User: The target is an anti-sigma regulatory factor from Actinomycetota.

Target sequence: MSATSLVGLDTETADVVELEVPASAAYIAVVRTAAAGLAARVDLTLDRIEDLRIAVDEACALLVAGTDDGAATTTTLRCVFVLEEPSLTVEVSGPRTDLPARSAFAWSVLSALVDSVESGEHDDGRTWLRLVVRRGSGQWG

Starting minibinder: QFIFLRIGGQTYEIELEPESDPSIPEAEFLLSISIYDENGNLVKEYKEPMTIDKLADKLAALL

The two are predicted to dock like this:
């Protein structure tokens, strides 16, 4: 046992982190804070981390705001974070919702904050938004 | 209601129970954390009082 204290211990080496919270405004802060922590681990600058926090907050708010009255108390936001230096990808998904038309101001805001923004629907009907941020040209924070 | 976090092959099941203390109505809840390995075996479990904004910091510390 040289550099690894326990065989099979897997705490901080994951390339993918999944987080699932209730689909309500009260839990958006959990998603936002998780995204910021992971962005720091890929050495984004503080300004870029703040931009990502705002973008994640907005993306989650869009999914929560679209939740219909028929939503069960078990409806969730599912978040998948993919860490691939120099990039962090954040995909949030929630119950089926009508996102603003692609020409709407919300997409312009998201596009100004992150390097890429996409949206769509999974085969199970859930709506997703995918945000990508990249560390600059070899600089670190 | 439950929060799930999957990282490094482990699954964290996090349950939030509202505290029914009338003197601290919406400020606290009881956080129950159960940690399972990739085979579904429970490896650790604990509970602690929590608020929603401290929950975010708690979960970030697990990352």
């Amino acid at each position: 046992m040289s550099a690894t204290s326990l065989v099979g211990l897997d705490t901080e080496t994951a390339d993918v982190v999944e987080l699932e919270v209730p689909a309500s405004a009260a839990y958006i802060a959990v998603v936002r804070t998780a995204a910021a922590g992971l962005a720091a681990r890929v050495d984004l600058t503080l300004d870029r981390i703040e931009d990502l926090r705002i973008a994640v907050d907005e993306a989650c708010a869009l999914l929560v705001a679209g939740t219909d009255d028929g939503a069960a108390t078990t409806t969730t936001l599912r978040c998948v974070f993919v860490l691939e230096e120099p990039s962090l990808t954040v995909e949030v998904s929630g119950p089926r919702t009508d996102l603003p038309a692609r020409s709407a101001f919300a997409w312009s805001v998201l596009s100004a904050l992150v390097d890429s923004v996409e949206s769509g629907e999974h085969d199970d009907g859930r709506t997703w938004l995918r945000l990508v941020v990249r560390r600059g040209s070899g600089q670190w924070g | 209601q439950f929060i799930f976090l999957r990282i490094g092959g482990q699954t964290y099941e996090i349950e939030l129970e509202p505290e029914s203390d009338p003197s601290i109505p919406e400020a606290e809840f009881l956080l129950s954390i159960s940690i399972y390995d990739e085979n579904g075996n429970l490896v650790k479990e604990y509970k602690e009082p929590m608020t929603i904004d401290k929950l975010a910091d708690k979960l970030a510390a697990l990352l």

Expert: All structures and binding effects discussed here are computed predictions, not measurements.

User: What happens with tryptophan in place of the binder's Phe4?

Expert: The replacement is computed to be neutral, so the starting design remains the parent. Either residue, on the binder's first strand, makes a backbone hydrogen bond with target Glu20 and rests against it. The larger ring finds no additional partner.

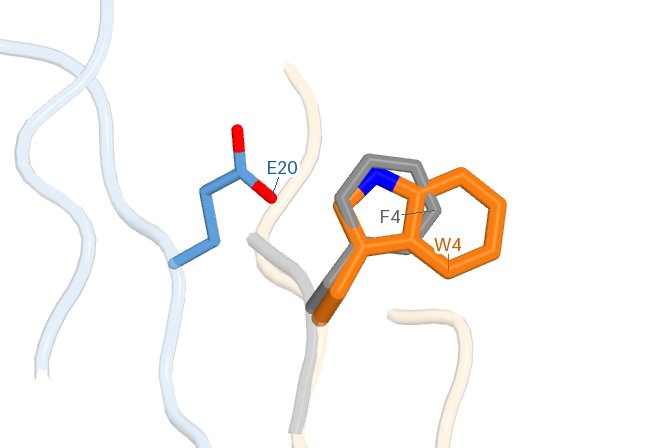
Tryptophan in place of Phe4 beside target Glu20, with the old side chain gray, the new one orange and target residues blue. The close-ups each come from a single predicted structure, whose polar contacts are dashed; the description keeps to bonds found in a majority of the models.

User: What about phenylalanine in place of Leu5, glutamate in place of Gln10, lysine in place of Ala60 and phenylalanine in place of Leu62?

Expert: This candidate is computed to be strongly unfavorable. In the parent, Leu5 lies against target Leu19, Ala60 grazes target Thr33, and the other two make no lasting contact. The candidate cannot be placed reliably on the target, and no single replacement can be blamed.

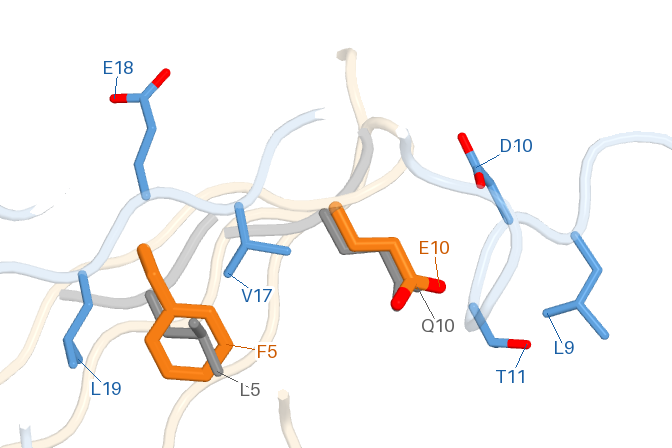
Phenylalanine in place of Leu5 and glutamate in place of Gln10, overlaid on the parent's pose near target Asp10, Val17 and Leu19.

User: And leucine in place of Ile3, valine in place of Leu5, histidine in place of Gly8 and arginine in place of Leu63?

Expert: These are also computed to be strongly unfavorable, leaving the binding mode uncertain. Three nonpolar contact points change together: Ile3 on target Val21 and Tyr27, Leu5 on target Leu19, and Leu63 on target Ala34 and Leu38. Disturbed packing is a plausible cause, though the effects cannot be separated.

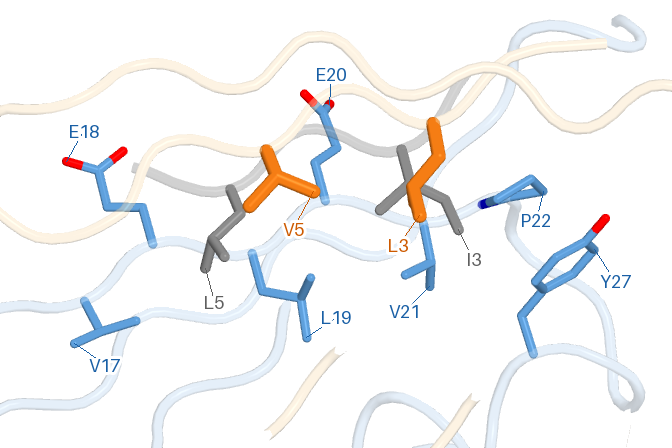
Leucine in place of Ile3 and valine in place of Leu5, overlaid on the parent's pose near target Leu19, Val21 and Tyr27.

User: How does arginine in place of Phe4 fare?

Expert: It is computed to be unfavorable. Arginine keeps the backbone bond to target Glu20 but trades the ring's packing for a salt bridge, while binder Leu55 loses contact with target Val30. Since tryptophan is tolerated, aromatic packing seems more useful here than a complementary charge.

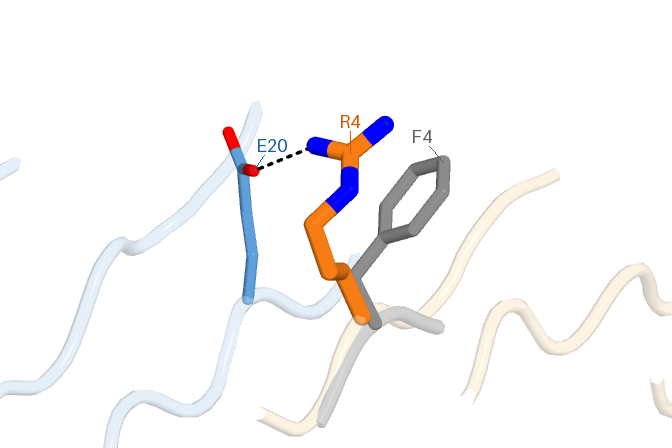
Arginine in place of Phe4, beside target Glu20.

User: What does asparagine in place of Arg6 do?

Expert: The effect is computed to be strongly unfavorable. Arg6 engages target Glu18 through a backbone hydrogen bond, packing and a salt bridge; with asparagine, no dependable arrangement emerges. A short, neutral side chain probably lacks both the reach and the charge for this role.

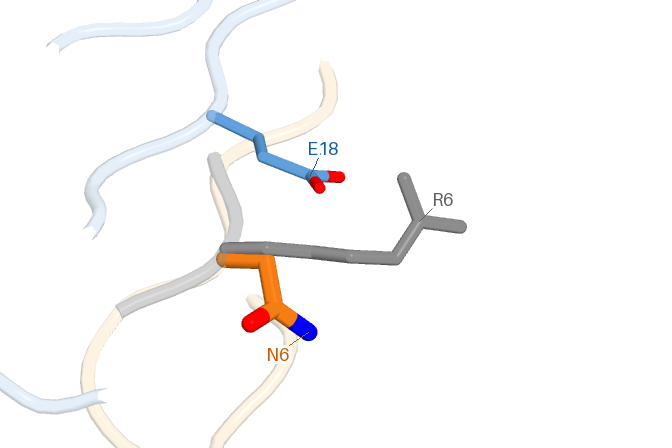
Asparagine in place of Arg6, beside target Glu18.

User: And tyrosine in place of Arg6?

Expert: Tyrosine is computed to be unfavorable. It lies against target Thr11 and pairs its backbone with target Val16 instead of Glu18. The binder shifts, so its Phe2 takes over Phe4's bond to target Glu20 and its Ile3 leaves target Val21 and Tyr27. This suggests that Arg6 helps hold the paired strands in register.

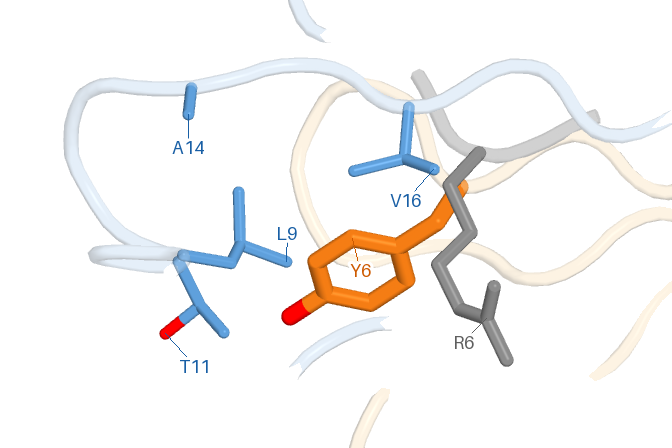
Tyrosine in place of Arg6 near target Thr11 and Val16, with the parent overlaid on the new pose.

User: Consider arginine in place of Gln1, histidine in place of Ile3, phenylalanine in place of Leu5 and isoleucine in place of Leu59.

Expert: Together they are computed to be strongly unfavorable, with no trustworthy placement. In the parent, these positions touch target Pro22, the Val21 and Tyr27 pair, Leu19 and Val30, respectively. Polar histidine may suit its nonpolar site poorly, but this candidate does not isolate it.

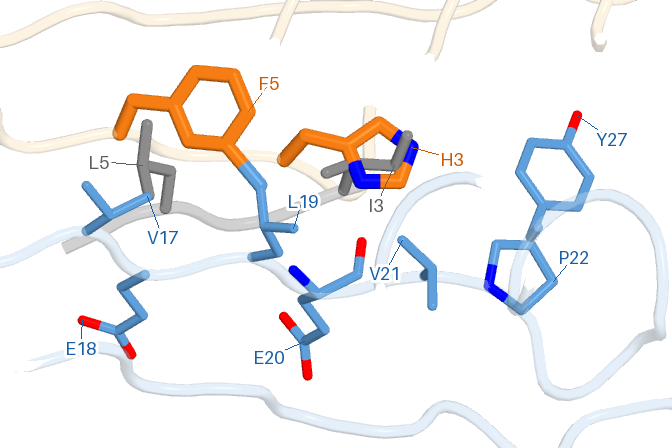
Histidine in place of Ile3 and phenylalanine in place of Leu5, near target Leu19, Val21 and Tyr27.

User: What about methionine in place of Gln10, serine in place of Ala56, phenylalanine in place of Leu59 and glycine in place of Leu62?

Expert: That combination is computed to be unfavorable. On the binder's helix, Phe59 reaches target Leu6, Thr33 and Ala34 as well as Val30. However, the pose shifts, binder Leu55 leaves Val30, and Ser56 only brushes Thr33, whereas alanine nestles against Val30 and Thr33. The ring's extra contacts may come at its neighbors' expense.

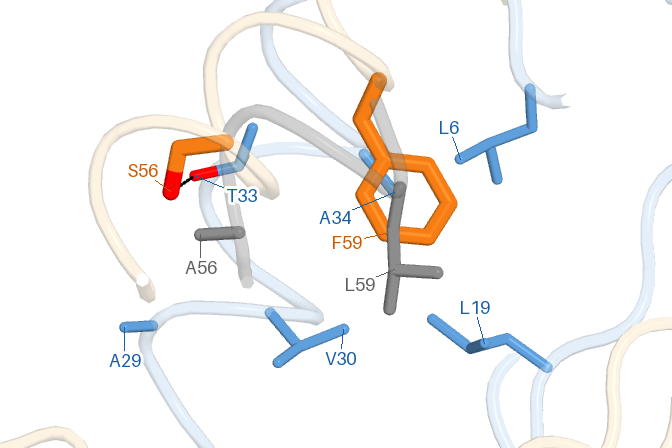
Phenylalanine in place of Leu59 and serine in place of Ala56, near target Leu6, Val30, Thr33 and Ala34.

User: How about tyrosine in place of Ile7?

Expert: This replacement is computed to be favorable, and the candidate becomes the parent. Tyrosine preserves isoleucine's packing against target Val17 and adds a hydrogen bond to target Arg41. A ring with a polar tip appears to suit a spot where nonpolar surface adjoins a charged group.

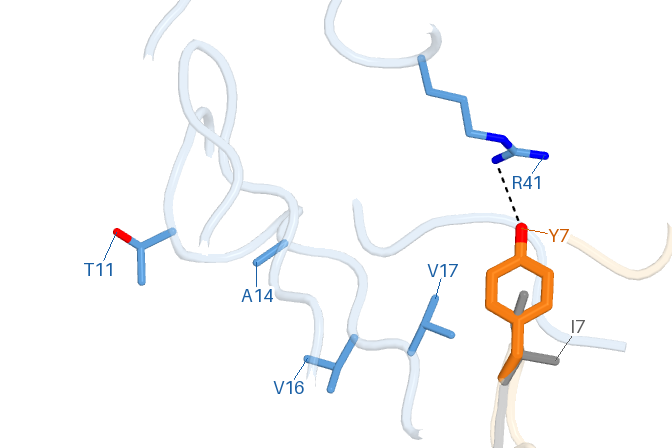
Tyrosine in place of Ile7, near target Val17 and Arg41.

User: What comes of valine in place of Ile3?

Expert: On this parent, it is computed to be strongly unfavorable. Isoleucine sits against target Val21 and Tyr27, while the valine candidate has no well-defined docking. Losing one carbon may loosen that packing, though the contacts do not explain so large an effect.

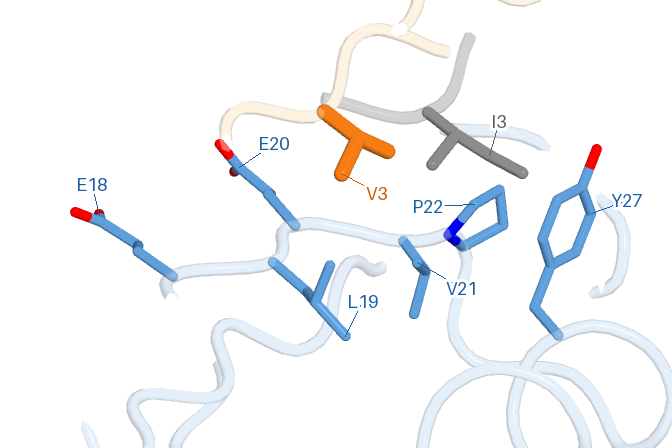
Valine in place of Ile3, near target Val21 and Tyr27.

User: And arginine in place of Gly8?

Expert: It is computed to be about neutral and is not kept. This loop position goes from no stable contact to packing and a salt bridge with target Asp15. It also approaches the positive target Arg41, so repulsion may offset the attraction.

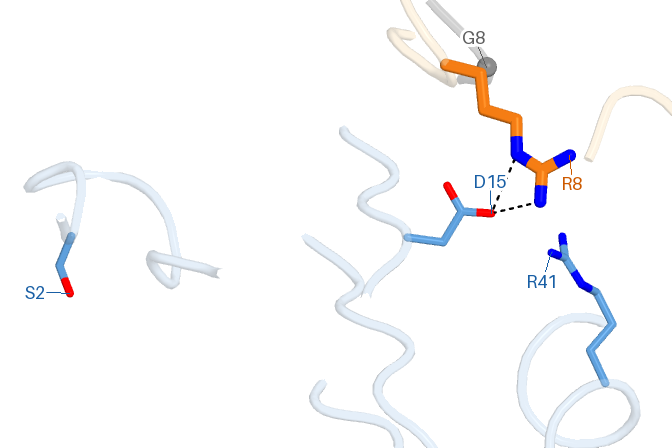
Arginine in place of Gly8, near target Asp15 and Arg41.

User: What about arginine in place of Gln1, glutamine in place of Arg6, phenylalanine in place of Leu16 and valine in place of Ala56?

Expert: The set is computed to be strongly unfavorable, and its position on the target is unresolved. The parent's Gln1 hydrogen-bonds to target Tyr27, its Leu16 touches the same residue, and its Ala56 fits against target Ala29, Val30 and Thr33. Losing Arg6's salt bridge to target Glu18 is one likely contributor, given the single replacements there.

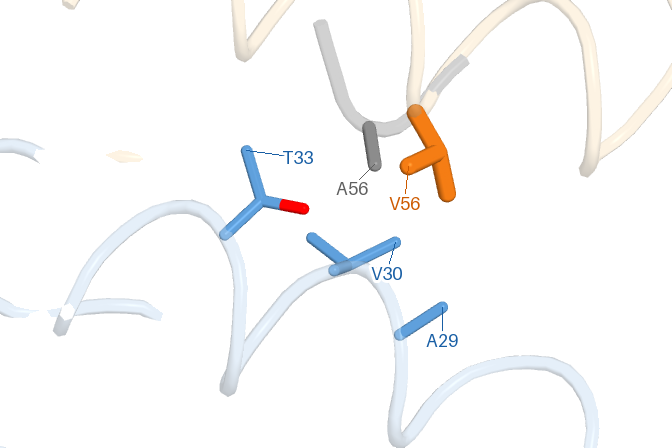
Valine in place of Ala56, near target Ala29, Val30 and Thr33.

User: How does isoleucine in place of Leu59 fare alone?

Expert: It is computed to be favorable and joins Tyr7 in the parent. Both isomers pack against target Val30 from the binder's helix, so the contacts do not explain the gain.

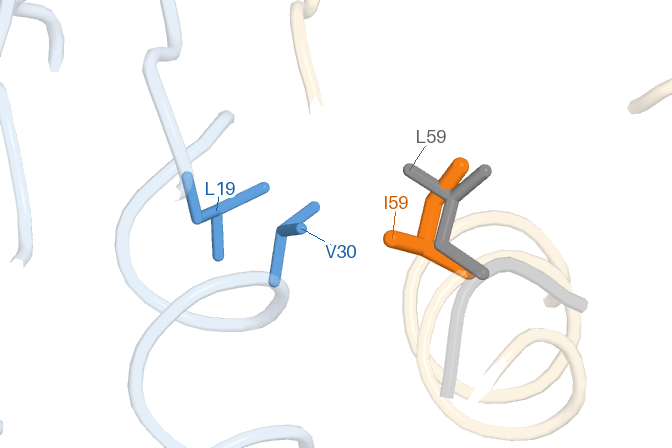
Isoleucine in place of Leu59, near target Leu19 and Val30.

User: Consider valine in place of Ile3, arginine in place of Gly8, proline in place of Glu26 and valine in place of Leu31.

Expert: This candidate is computed to be favorable, and all four replacements carry forward. Val3 keeps the contacts with target Val21 and Tyr27, and Arg8 forms a salt bridge with target Asp15 while lying near Arg41. Binder Pro26 and Val31, like their predecessors, make no consistent contact. Along the binder's helix, Ile52 gains target Ala26, Leu55 loses target Tyr27 and Val30, and Ala56 loses target Ala29.

Neither Val3 nor Arg8 helps alone on the earlier parent, so the surrounding sequence seems to matter, and no single replacement earns the credit.

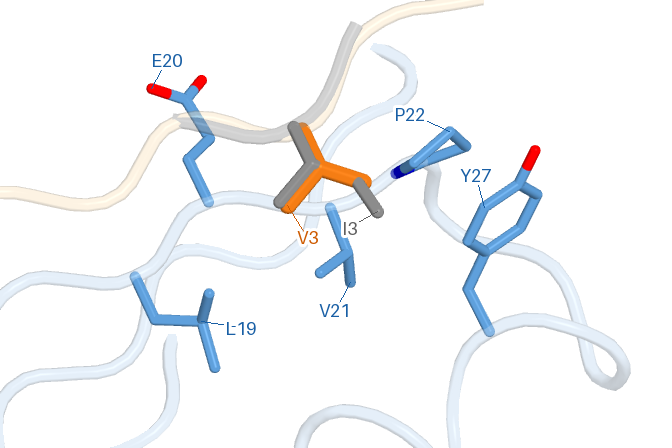
Valine in place of Ile3, near target Leu19, Val21 and Tyr27.

User: What happens with leucine back in place of Ile59?

Expert: The reversal is computed to be neutral, so Ile59 stays. Either residue now only skims target Leu19 and Val30, which may be why the choice matters less in this parent.

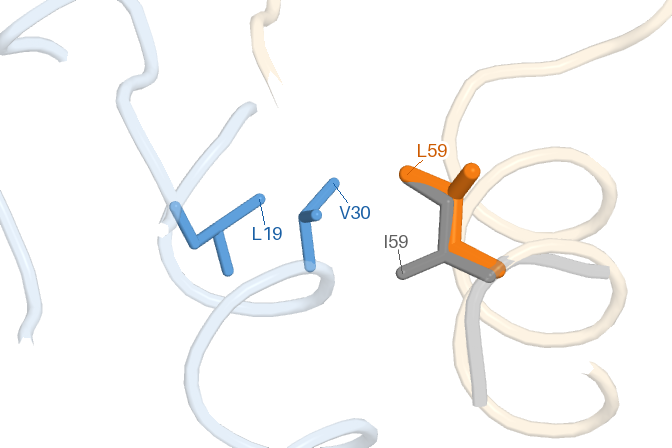
Leucine in place of Ile59, near target Leu19 and Val30.

User: And serine in place of Gln1?

Expert: That is computed to make little difference, and the parent keeps Gln1. Glutamine packs against target Pro22 and Tyr27 and hydrogen-bonds to the latter, whereas serine hardly reaches either. These terminal contacts appear dispensable.

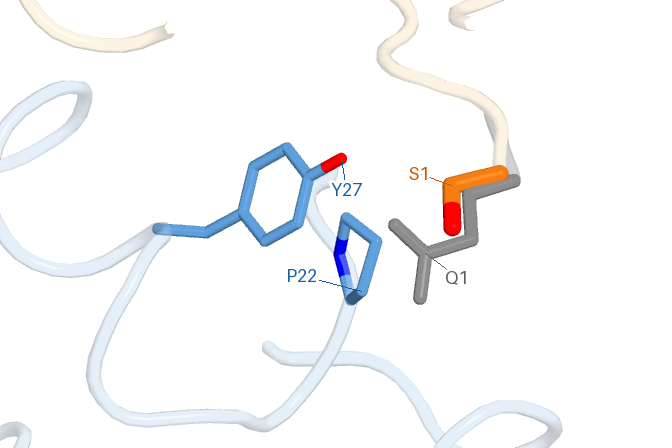
Serine in place of Gln1, near target Pro22 and Tyr27.

User: What about leucine in place of Phe4, valine in place of Arg6, alanine in place of Leu16 and glutamine in place of Ile52?

Expert: They are computed to be strongly unfavorable. Backbone bonds to target Glu18 and Glu20 survive, but the packing on both and the Glu18 salt bridge disappear. Ala16 and Gln52 make only glancing contact around target Tyr27, although binder Ile59 regains target Val30. Backbone pairing apparently needs side-chain support.

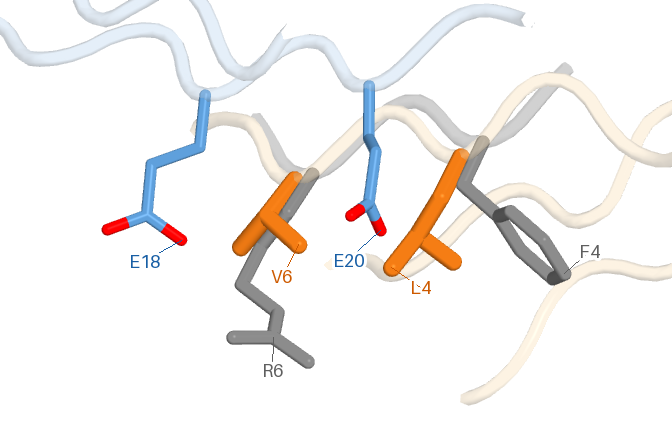
Valine in place of Arg6 and leucine in place of Phe4, beside target Glu18 and Glu20.

User: And tryptophan in place of Phe2, phenylalanine in place of both Val3 and Ala56, and isoleucine in place of Leu63?

Expert: This combination is computed to be strongly unfavorable. Phe3 adds target Leu19 and Val30, Phe56 adds target Ala34, and position 2 stays peripheral. But Ile63 gives up leucine's packing on target Val17, Ala34 and Leu38 and its backbone hydrogen bond to Arg41. Binder Tyr7 also loses Arg41, and Ile52 loses target Ala26. The added bulk may keep the binder from seating fully, though the Leu63 replacement could itself be responsible.

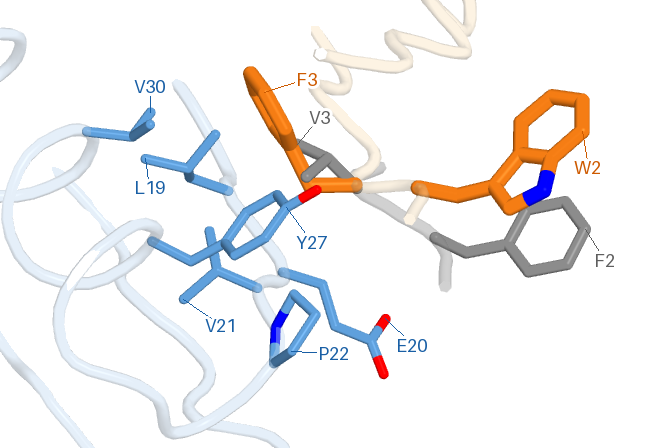
Phenylalanine in place of Val3 and tryptophan in place of Phe2, near target Leu19, Val21, Pro22 and Tyr27.

User: Which design is best overall, and what does this target want?

Expert: The best is the current parent, carrying Val3, Tyr7, Arg8, Pro26, Val31 and Ile59. It is computed to be far more favorable than the start, with a confidently predicted interface.

Final sequence: QFVFLRYRGQTYEIELEPESDPSIPPAEFLVSISIYDENGNLVKEYKEPMTIDKLADKIAALL

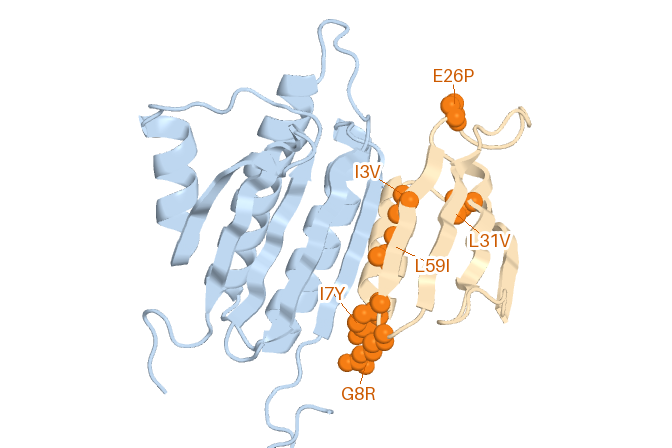
The final complex, with the target pale blue, the binder pale orange and side chains that differ from the start as orange spheres.

The predictions favor a binder strand paired with target Glu18 and Glu20, bearing an aromatic residue at position 4, arginine at 6 for Glu18, and tyrosine at 7 for target Val17 and Arg41. Around target Tyr27, they favor aliphatic side chains at binder positions 3, 16 and 52, although valine at 3 depends on its context. The favored design also keeps a small Ala56 against target Val30 and Thr33, and Leu63 against target Val17, Ala34 and Leu38. Support for positions 16, 52, 56 and 63 comes only from contacts and combined replacements.

Binder positions 1 and 8 look more tolerant, and 59 accepts leucine or isoleucine in the final setting. The predictions argue against replacing Arg6, trading the ring at 4 for a charge, or adding several bulky groups to the packed face at once.